# A nanobody against a peptidase S9 domain protein

The target was a peptidase S9 prolyl oligopeptidase catalytic domain-containing protein from Euteleostomi.

Target sequence: MFYQILVGSSMGGWLMLLVALARPEKIAALVGVAPAADHFVTVFNELPLEEKKSAEEKDEWKLASKYSEEGFYTIPYSFIKEAENHCLLNSPIPITSPIRLIHGMKDEEVPWHVSMQIADRVLSTDVDVILRKHGLHRMSEKDDIKLLVYTIDDLIDKLTTLG

Starting nanobody, numbered sequentially along its chain: EVQLVESGGRLVRTGGSLRLSCAASGFTGGINKMGWFRQAPGKEREVVAAIFWSDGTAWHADFVKGRFTISRDNAKNTVYLQMNSLKPEDTAVYYCAALISITPDTGLRQLYWGQGTQVTVSS

The two are predicted to dock like this:
């Protein structure tokens, strides 16, 4: 197979976009699942000022998540400051390859409108967004998995046909 | 470099059985999912079955339900497709596919493919 397809979930969806920007000639297509573009920066900036100051002083921010055994993820403040340099959603994203985005509307960690923002900002004209009305952040129910598999299958067929 | 090596494709008669294997090697990140696709001459590629590497949960396409079974050997990084009650319409090149993490613990993965193995089912 000559086509490189990246599949990024949550933070991996943000990293997927950054890699595609850095290596556009090597990436044939992208599939994002609940992609968390700019998400850590956005959530952090919406915190009350006291919480922001505490995170800076301690170099530690506890982001609540039901997907963590502890009930939260611990994120260094230094990571947030570096992540500010890699935000994508407030300007055009010069990715022109095919993109597929899958997002659950019941996602309590990454709002589904982030996928709509990504679709709006990329320069690609081959972008589909599929929203699952009752889908959760992990998108791990059997029907969600089937959707991912068929999305990849359809994308591969398009790449081989355009060939 | 990542390699997926399929084996087991051959000519069999209608009603026969066949077992395909695919071994993954050369990866530094973890395997997330593996699966099988097929493409018959003049037809679109279609997904046959997939398996989650973490817990072995399997999914099978409706057109092979009850006839094909995907499985894995975690220690050998190998996925299998047991194909029973074969029909002429199962004739195709079968491709192994794997989603493999590029960087640990980030959710960023790449799709890799094998070169395919030919399965031919005669009347």
């Amino acid at each position: 197979m000559f086509y490189q397809i990246l599949v990024g979930s949550s933070m991996g969806g943000w990293l997927m976009l950054l890699v595609a920007l850095a290596r556009p000639e090597k990436i044939a297509a992208l599939v994002g699942v609940a992609p968390a573009a700019d998400h850590f920066v956005t959530v952090f900036n919406e915190l009350p000022l006291e919480e922001k100051k505490s995170a800076e002083e301690k170099d530690e921010w506890k982001l609540a998540s039901k997907y963590s055994e502890e009930g939260f993820y611990t994120i260094p403040y230094s990571f947030i400051k570096e992540a500010e340099n890699h935000c994508l959603l407030n300007s055009p994203i010069p990715i022109t390859s095919p993109i597929r985005l899958i997002h659950g509307m019941k996602d309590e960690e990454v709002p589904w409108h982030v996928s709509m923002q990504i679709a709006d900002r990329v320069l690609s004209t081959d972008v589909d967004v599929i929203l699952r009305k009752h889908g959760l952040h992990r998108m791990s129910e059997k029907d969600d998995i089937k959707l991912l598999v068929y999305t990849i299958d359809d994308l591969i067929d398009k790449l081989t046909t355009l060939g | 470099e990542v390699q997926l090596v399929e084996s087991g494709g051959r000519l069999v008669r209608t009603g026969g059985s066949l077992r395909l294997s695919c071994a993954a090697s050369g990866f530094t990140g973890g395997i997330n999912k593996m699966g099988w696709f097929r493409q018959a001459p003049g037809k679109e590629r279609e997904v046959v079955a997939a398996i989650f590497w973490s817990d072995g949960t399997a999914w099978h396409a409706d057109f092979v339900k009850g006839r094909f079974t995907i499985s894995r050997d975690n220690a050998k990084n190998t996925v299998y497709l047991q194909m029973n009650s074969l029909k002429p319409e199962d004739t195709a090149v079968y491709y192994c596919a794997a989603l493999i993490s590029i960087t640990p613990d980030t959710g960023l993965r790449q799709l890799y493919w094998g070169q395919g193995t030919q399965v031919t089912v005669s009347s």

All structures and effects on binding described here were computed, and none was tested by experiment.

## CDR2 and the target loop at Ser140

Arginine in place of Thr57, in the nanobody's CDR2, was predicted to be advantageous. Threonine had made no steady contact, whereas arginine hydrogen-bonded to the backbone of target Ser140, probably because its length brought a donor within reach. Nanobody Phe37, Val47 and Trp59 also gained packing against target Ile156, Asp153 and Val149, respectively. This mutant became the working design.

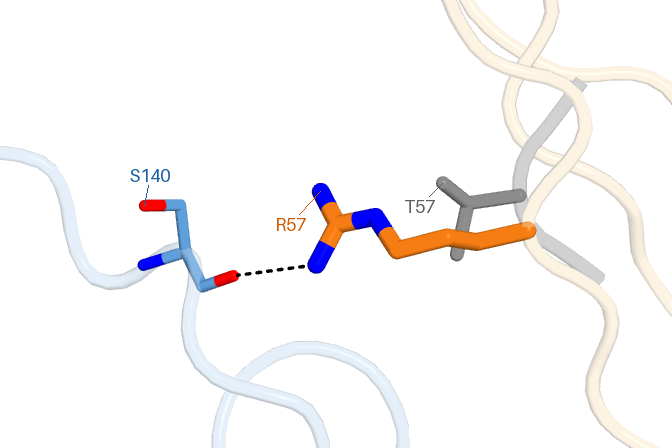
Arginine (orange) in place of Thr57 (gray), with target Ser140 (blue). Here and below, any dashes link polar atoms that lie close in one sampled model; the description keeps to bonds found in a majority of the models.

## CDR3 along the target strand and adjoining helix

Arginine in place of Thr106, together with tryptophan in place of Arg109, was predicted to be severely damaging. Both positions kept their backbone hydrogen bonds, to target Gly12 and Val7 respectively, and both gained packing. However, the hydrogen bond from position 109 to target Ser9 disappeared, as did the packing of nanobody Leu108 on target Leu6. Neither mutation could be blamed alone.

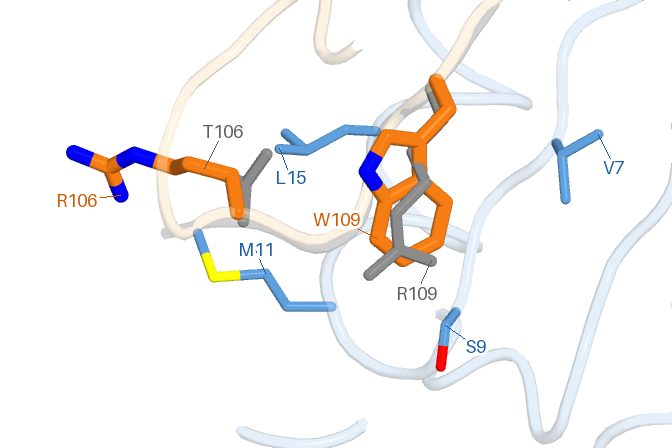
Arginine in place of Thr106 and tryptophan in place of Arg109, with target Val7, Ser9, Met11 and Leu15.

Glutamine in place of Gly107 was predicted to be damaging. Its backbone still paired with target Ser9, but neighboring Thr106 lost its hydrogen bond to target Gly12. Glycine may have allowed a loop conformation that satisfied both bonds.

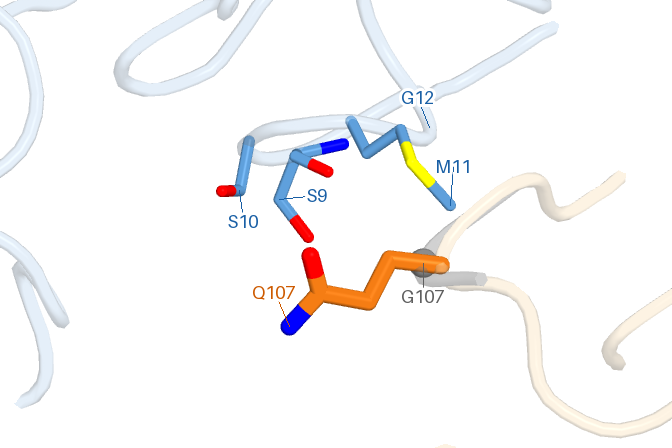
Glutamine in place of Gly107, with target Ser9 through Gly12.

Leucine in place of Ile102 was predicted to be tolerated, with essentially no change. Either isomer only grazed target Leu6, and nanobody Leu108 lost its packing on that residue without evident cost. The working design kept isoleucine.

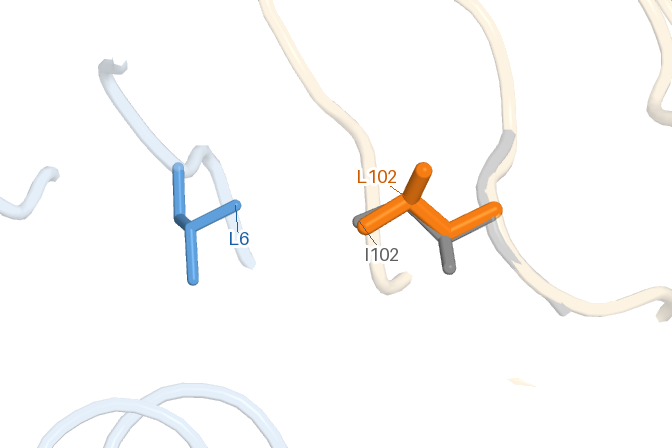
Leucine in place of Ile102, with target Leu6.

A damaging effect was predicted for valine in place of Thr106. Threonine had packed against target Leu15 and formed a backbone hydrogen bond with Gly12, while valine merely brushed these residues and Met11. Since the two side chains are similar in shape, the hydroxyl may have helped to position the loop.

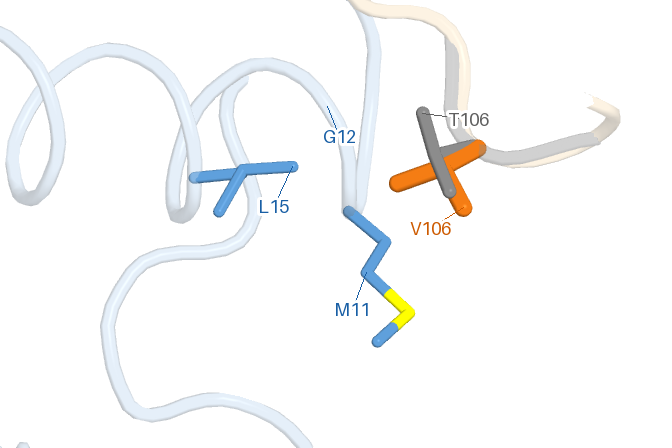
Valine in place of Thr106, with target Met11, Gly12 and Leu15.

## Side chains across CDR2 and CDR3

The mutant with isoleucine in place of Arg57 and aspartate in place of Pro104 was predicted to be damaging. Isoleucine gave up the hydrogen bond to target Ser140, a plausible cause. Position 104 had no lasting contact before or after, but removing its proline could also have loosened CDR3.

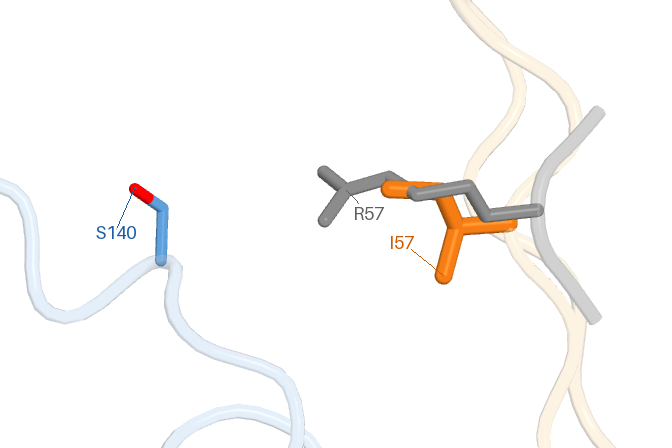
Isoleucine in place of Arg57, with target Ser140.

Tyrosine in place of Leu99 was predicted to be severely damaging. Leucine had rested against target Val7, and the mutant could not be placed reliably on the target. A larger ring with a polar tip may have fitted this aliphatic contact poorly.

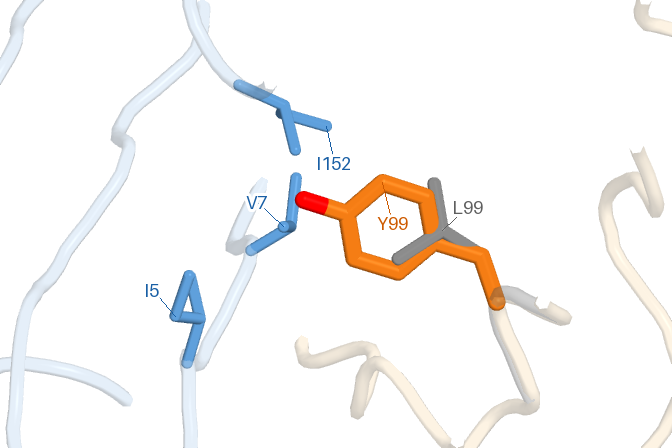
Tyrosine in place of Leu99, overlaid on the earlier design's pose, with target Ile5, Val7 and Ile152.

For tryptophan in place of Ile102, the predicted effect was damaging. The indole packed against target Leu6 and Val19, where isoleucine had only skimmed Leu6. The added contacts did not explain the decline.

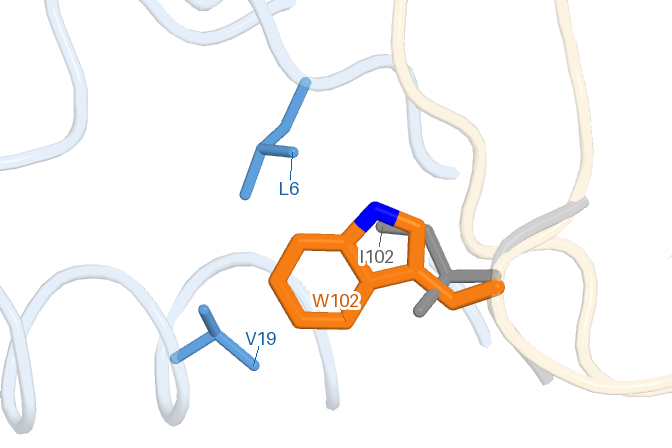
Tryptophan in place of Ile102, with target Leu6 and Val19.

In CDR2, serine in place of Ala50 was predicted to be strongly damaging. Both residues made only marginal contact with target Val149, so the contacts offered no explanation. One possibility was the cost of enclosing a hydroxyl in nonpolar surroundings.

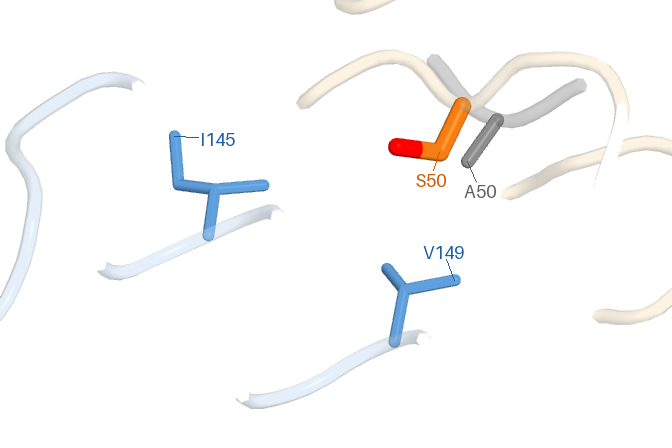
Serine in place of Ala50, with target Ile145 and Val149.

Combining tyrosine in place of Phe52 with tryptophan in place of Leu99 was predicted to be severely damaging. The original residues had packed against target Ile145 and Val7, respectively, and no dependable model of the new complex emerged. Crowding at position 99 would agree with the earlier tyrosine result there, although the two mutations were not separated.

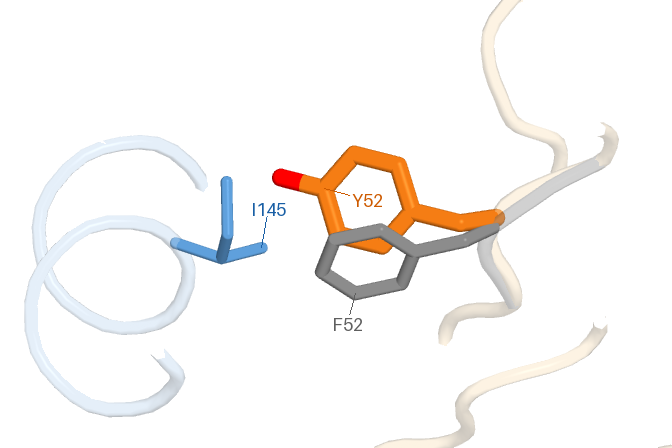
Tyrosine in place of Phe52, overlaid on the earlier design's pose, with target Ile145.

Phenylalanine in place of Gln110, in CDR3, was predicted to be damaging. The ring preserved the packing on target Leu6 and extended it to Gln4, while nanobody Lys33 gained contact with target Leu148. These gains left the outcome unexplained.

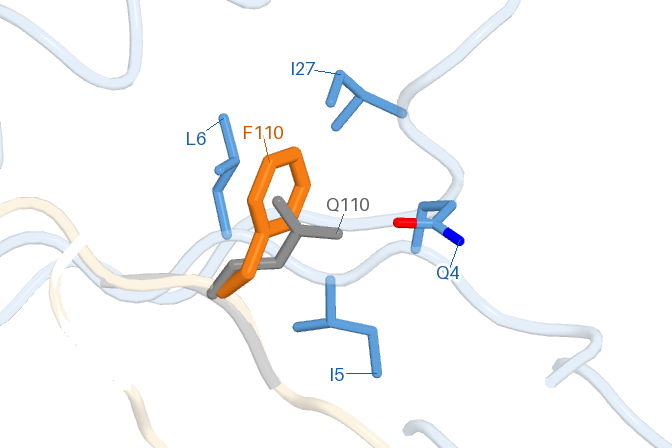
Phenylalanine in place of Gln110, with target Gln4, Ile5, Leu6 and Ile27.

A strongly damaging effect was predicted for tryptophan in place of Leu108. Leucine had lain against Leu6 of the target strand and Leu15 and Met16 of the adjoining helix. The mutant's binding arrangement was uncertain, suggesting that this hydrophobic space could not accommodate an indole.

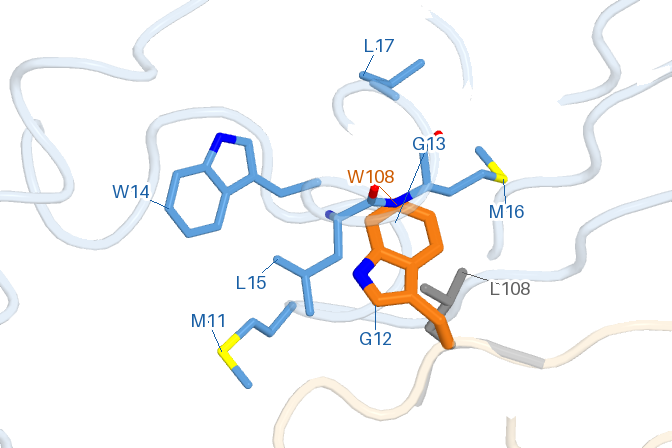
Tryptophan in place of Leu108, overlaid on the earlier design's pose, with target Met11 through Leu17.

## The target helix at Ile145 and the strand at Val7

Leucine in place of Phe52 was predicted to be advantageous. Phenylalanine had packed against target Ile145, whereas leucine only lightly touched it and Ser140. Nanobody Lys33 gained packing on target Leu148, while Phe37 and Val47 lost their contacts with target Ile156 and Asp153. The contacts gave no clear reason for the benefit, though a smaller side chain may have let its neighbors settle better. Leu52 joined Arg57 in the working design.

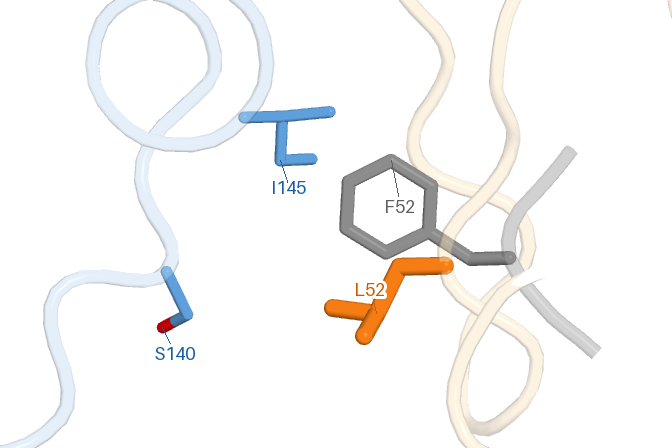
Leucine in place of Phe52, with target Ser140 and Ile145.

Tyrosine in place of Arg57, paired with glycine in place of Leu99, was predicted to be severely damaging. In the working design, arginine now formed a salt bridge with target Glu141 and packed against Ile145, besides bonding to Ser140. Tyrosine lacked the charge, and glycine removed the side chain that had met target Val7. Either loss could have mattered, and the mutant had no reliable placement on the target.

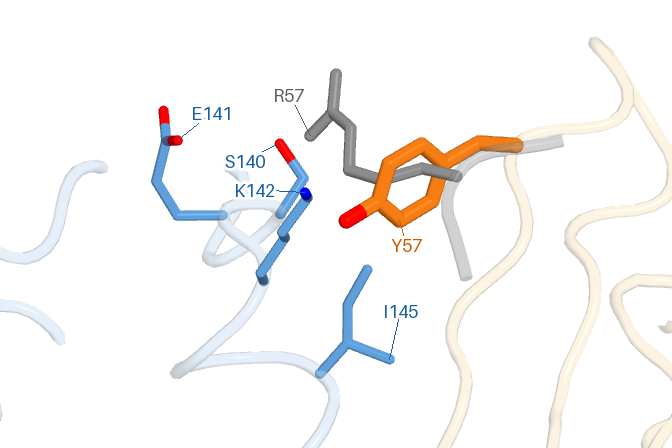
Tyrosine in place of Arg57, with target Ser140, Glu141, Lys142 and Ile145.

With tryptophan in place of Ala50, the predicted effect was damaging. The indole packed against target Val149, and nanobody Phe37, Val47 and Leu52 gained contacts along the same helix, but Lys33 lost its contact with target Leu148. Taken with the serine result, this suggested that the position suited a small nonpolar residue and suffered more from polarity than from bulk.

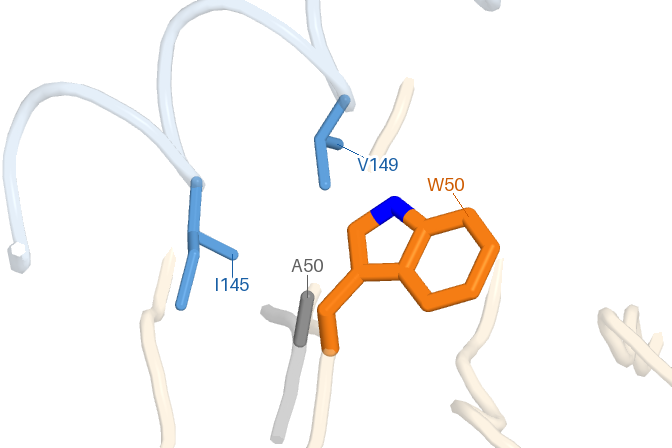
Tryptophan in place of Ala50, with target Ile145 and Val149.

Leucine in place of Lys33 in CDR1, with tyrosine in place of Arg109 in CDR3, was predicted to be advantageous. Lysine's packing on target Leu148 gave way to light contacts with Ile145, Leu148 and Val149. Tyrosine kept the backbone hydrogen bond to target Val7 and packed against it, but lost the bond to Ser9. Nanobody Val47, Arg57 and Leu99 gained packing on target Asp153, Lys142 and Ile152, respectively. Removing charges beside hydrophobic surfaces may have helped, although neither mutation was tested alone. Both were carried forward.

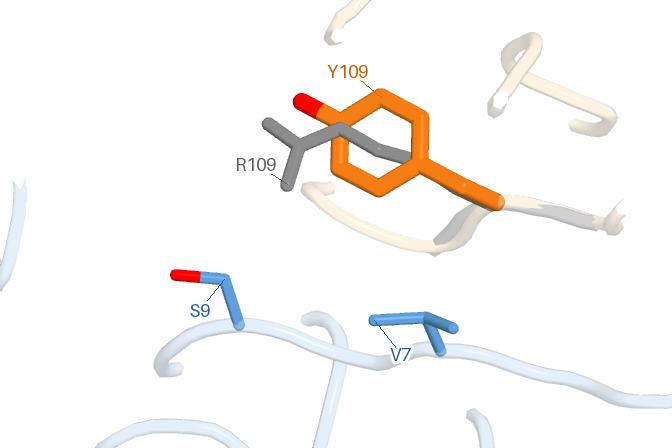
Tyrosine in place of Arg109, with target Val7 and Ser9.

## The interface as a whole

The best design carried Leu33, Leu52, Arg57 and Tyr109. It was predicted to be far better than the starting nanobody, and its interface was modeled with confidence.

Final sequence: EVQLVESGGRLVRTGGSLRLSCAASGFTGGINLMGWFRQAPGKEREVVAAILWSDGRAWHADFVKGRFTISRDNAKNTVYLQMNSLKPEDTAVYYCAALISITPDTGLYQLYWGQGTQVTVSS

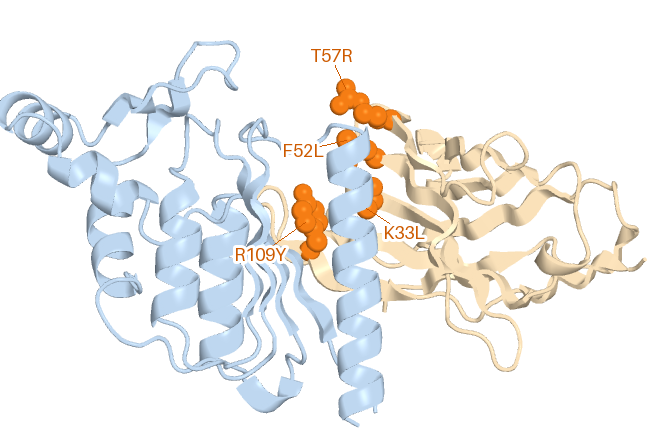
The final complex, with the target pale blue, the nanobody pale orange and the side chains that differ from the start as orange spheres.

The predictions favored a CDR3 whose backbone at positions 106, 107, 109 and 111 paired with target Gly12, Ser9, Val7 and Ile5, respectively. Threonine was preferred at 106 and glycine at 107, with leucines at 99 and 108 supplying hydrophobic packing.

Along the target helix from Lys142 to Asp157, nanobody Phe37, Val47, Trp59 and Trp113 provided packing, and Arg45 formed salt bridges with target Asp153 and Asp157, though none of these positions was varied. In CDR2, the predictions favored a long, positive side chain at 57 to reach target Ser140 and Glu141, alanine at 50, and leucine over phenylalanine at 52. Leucine at 33 and tyrosine at 109 were favored as a pair.

The models argued against a hydroxyl at nanobody position 50 and against aromatic replacements at 50, 99, 102, 108 and 110. Several of those rings added contacts, but the predictions preferred the smaller side chains already there.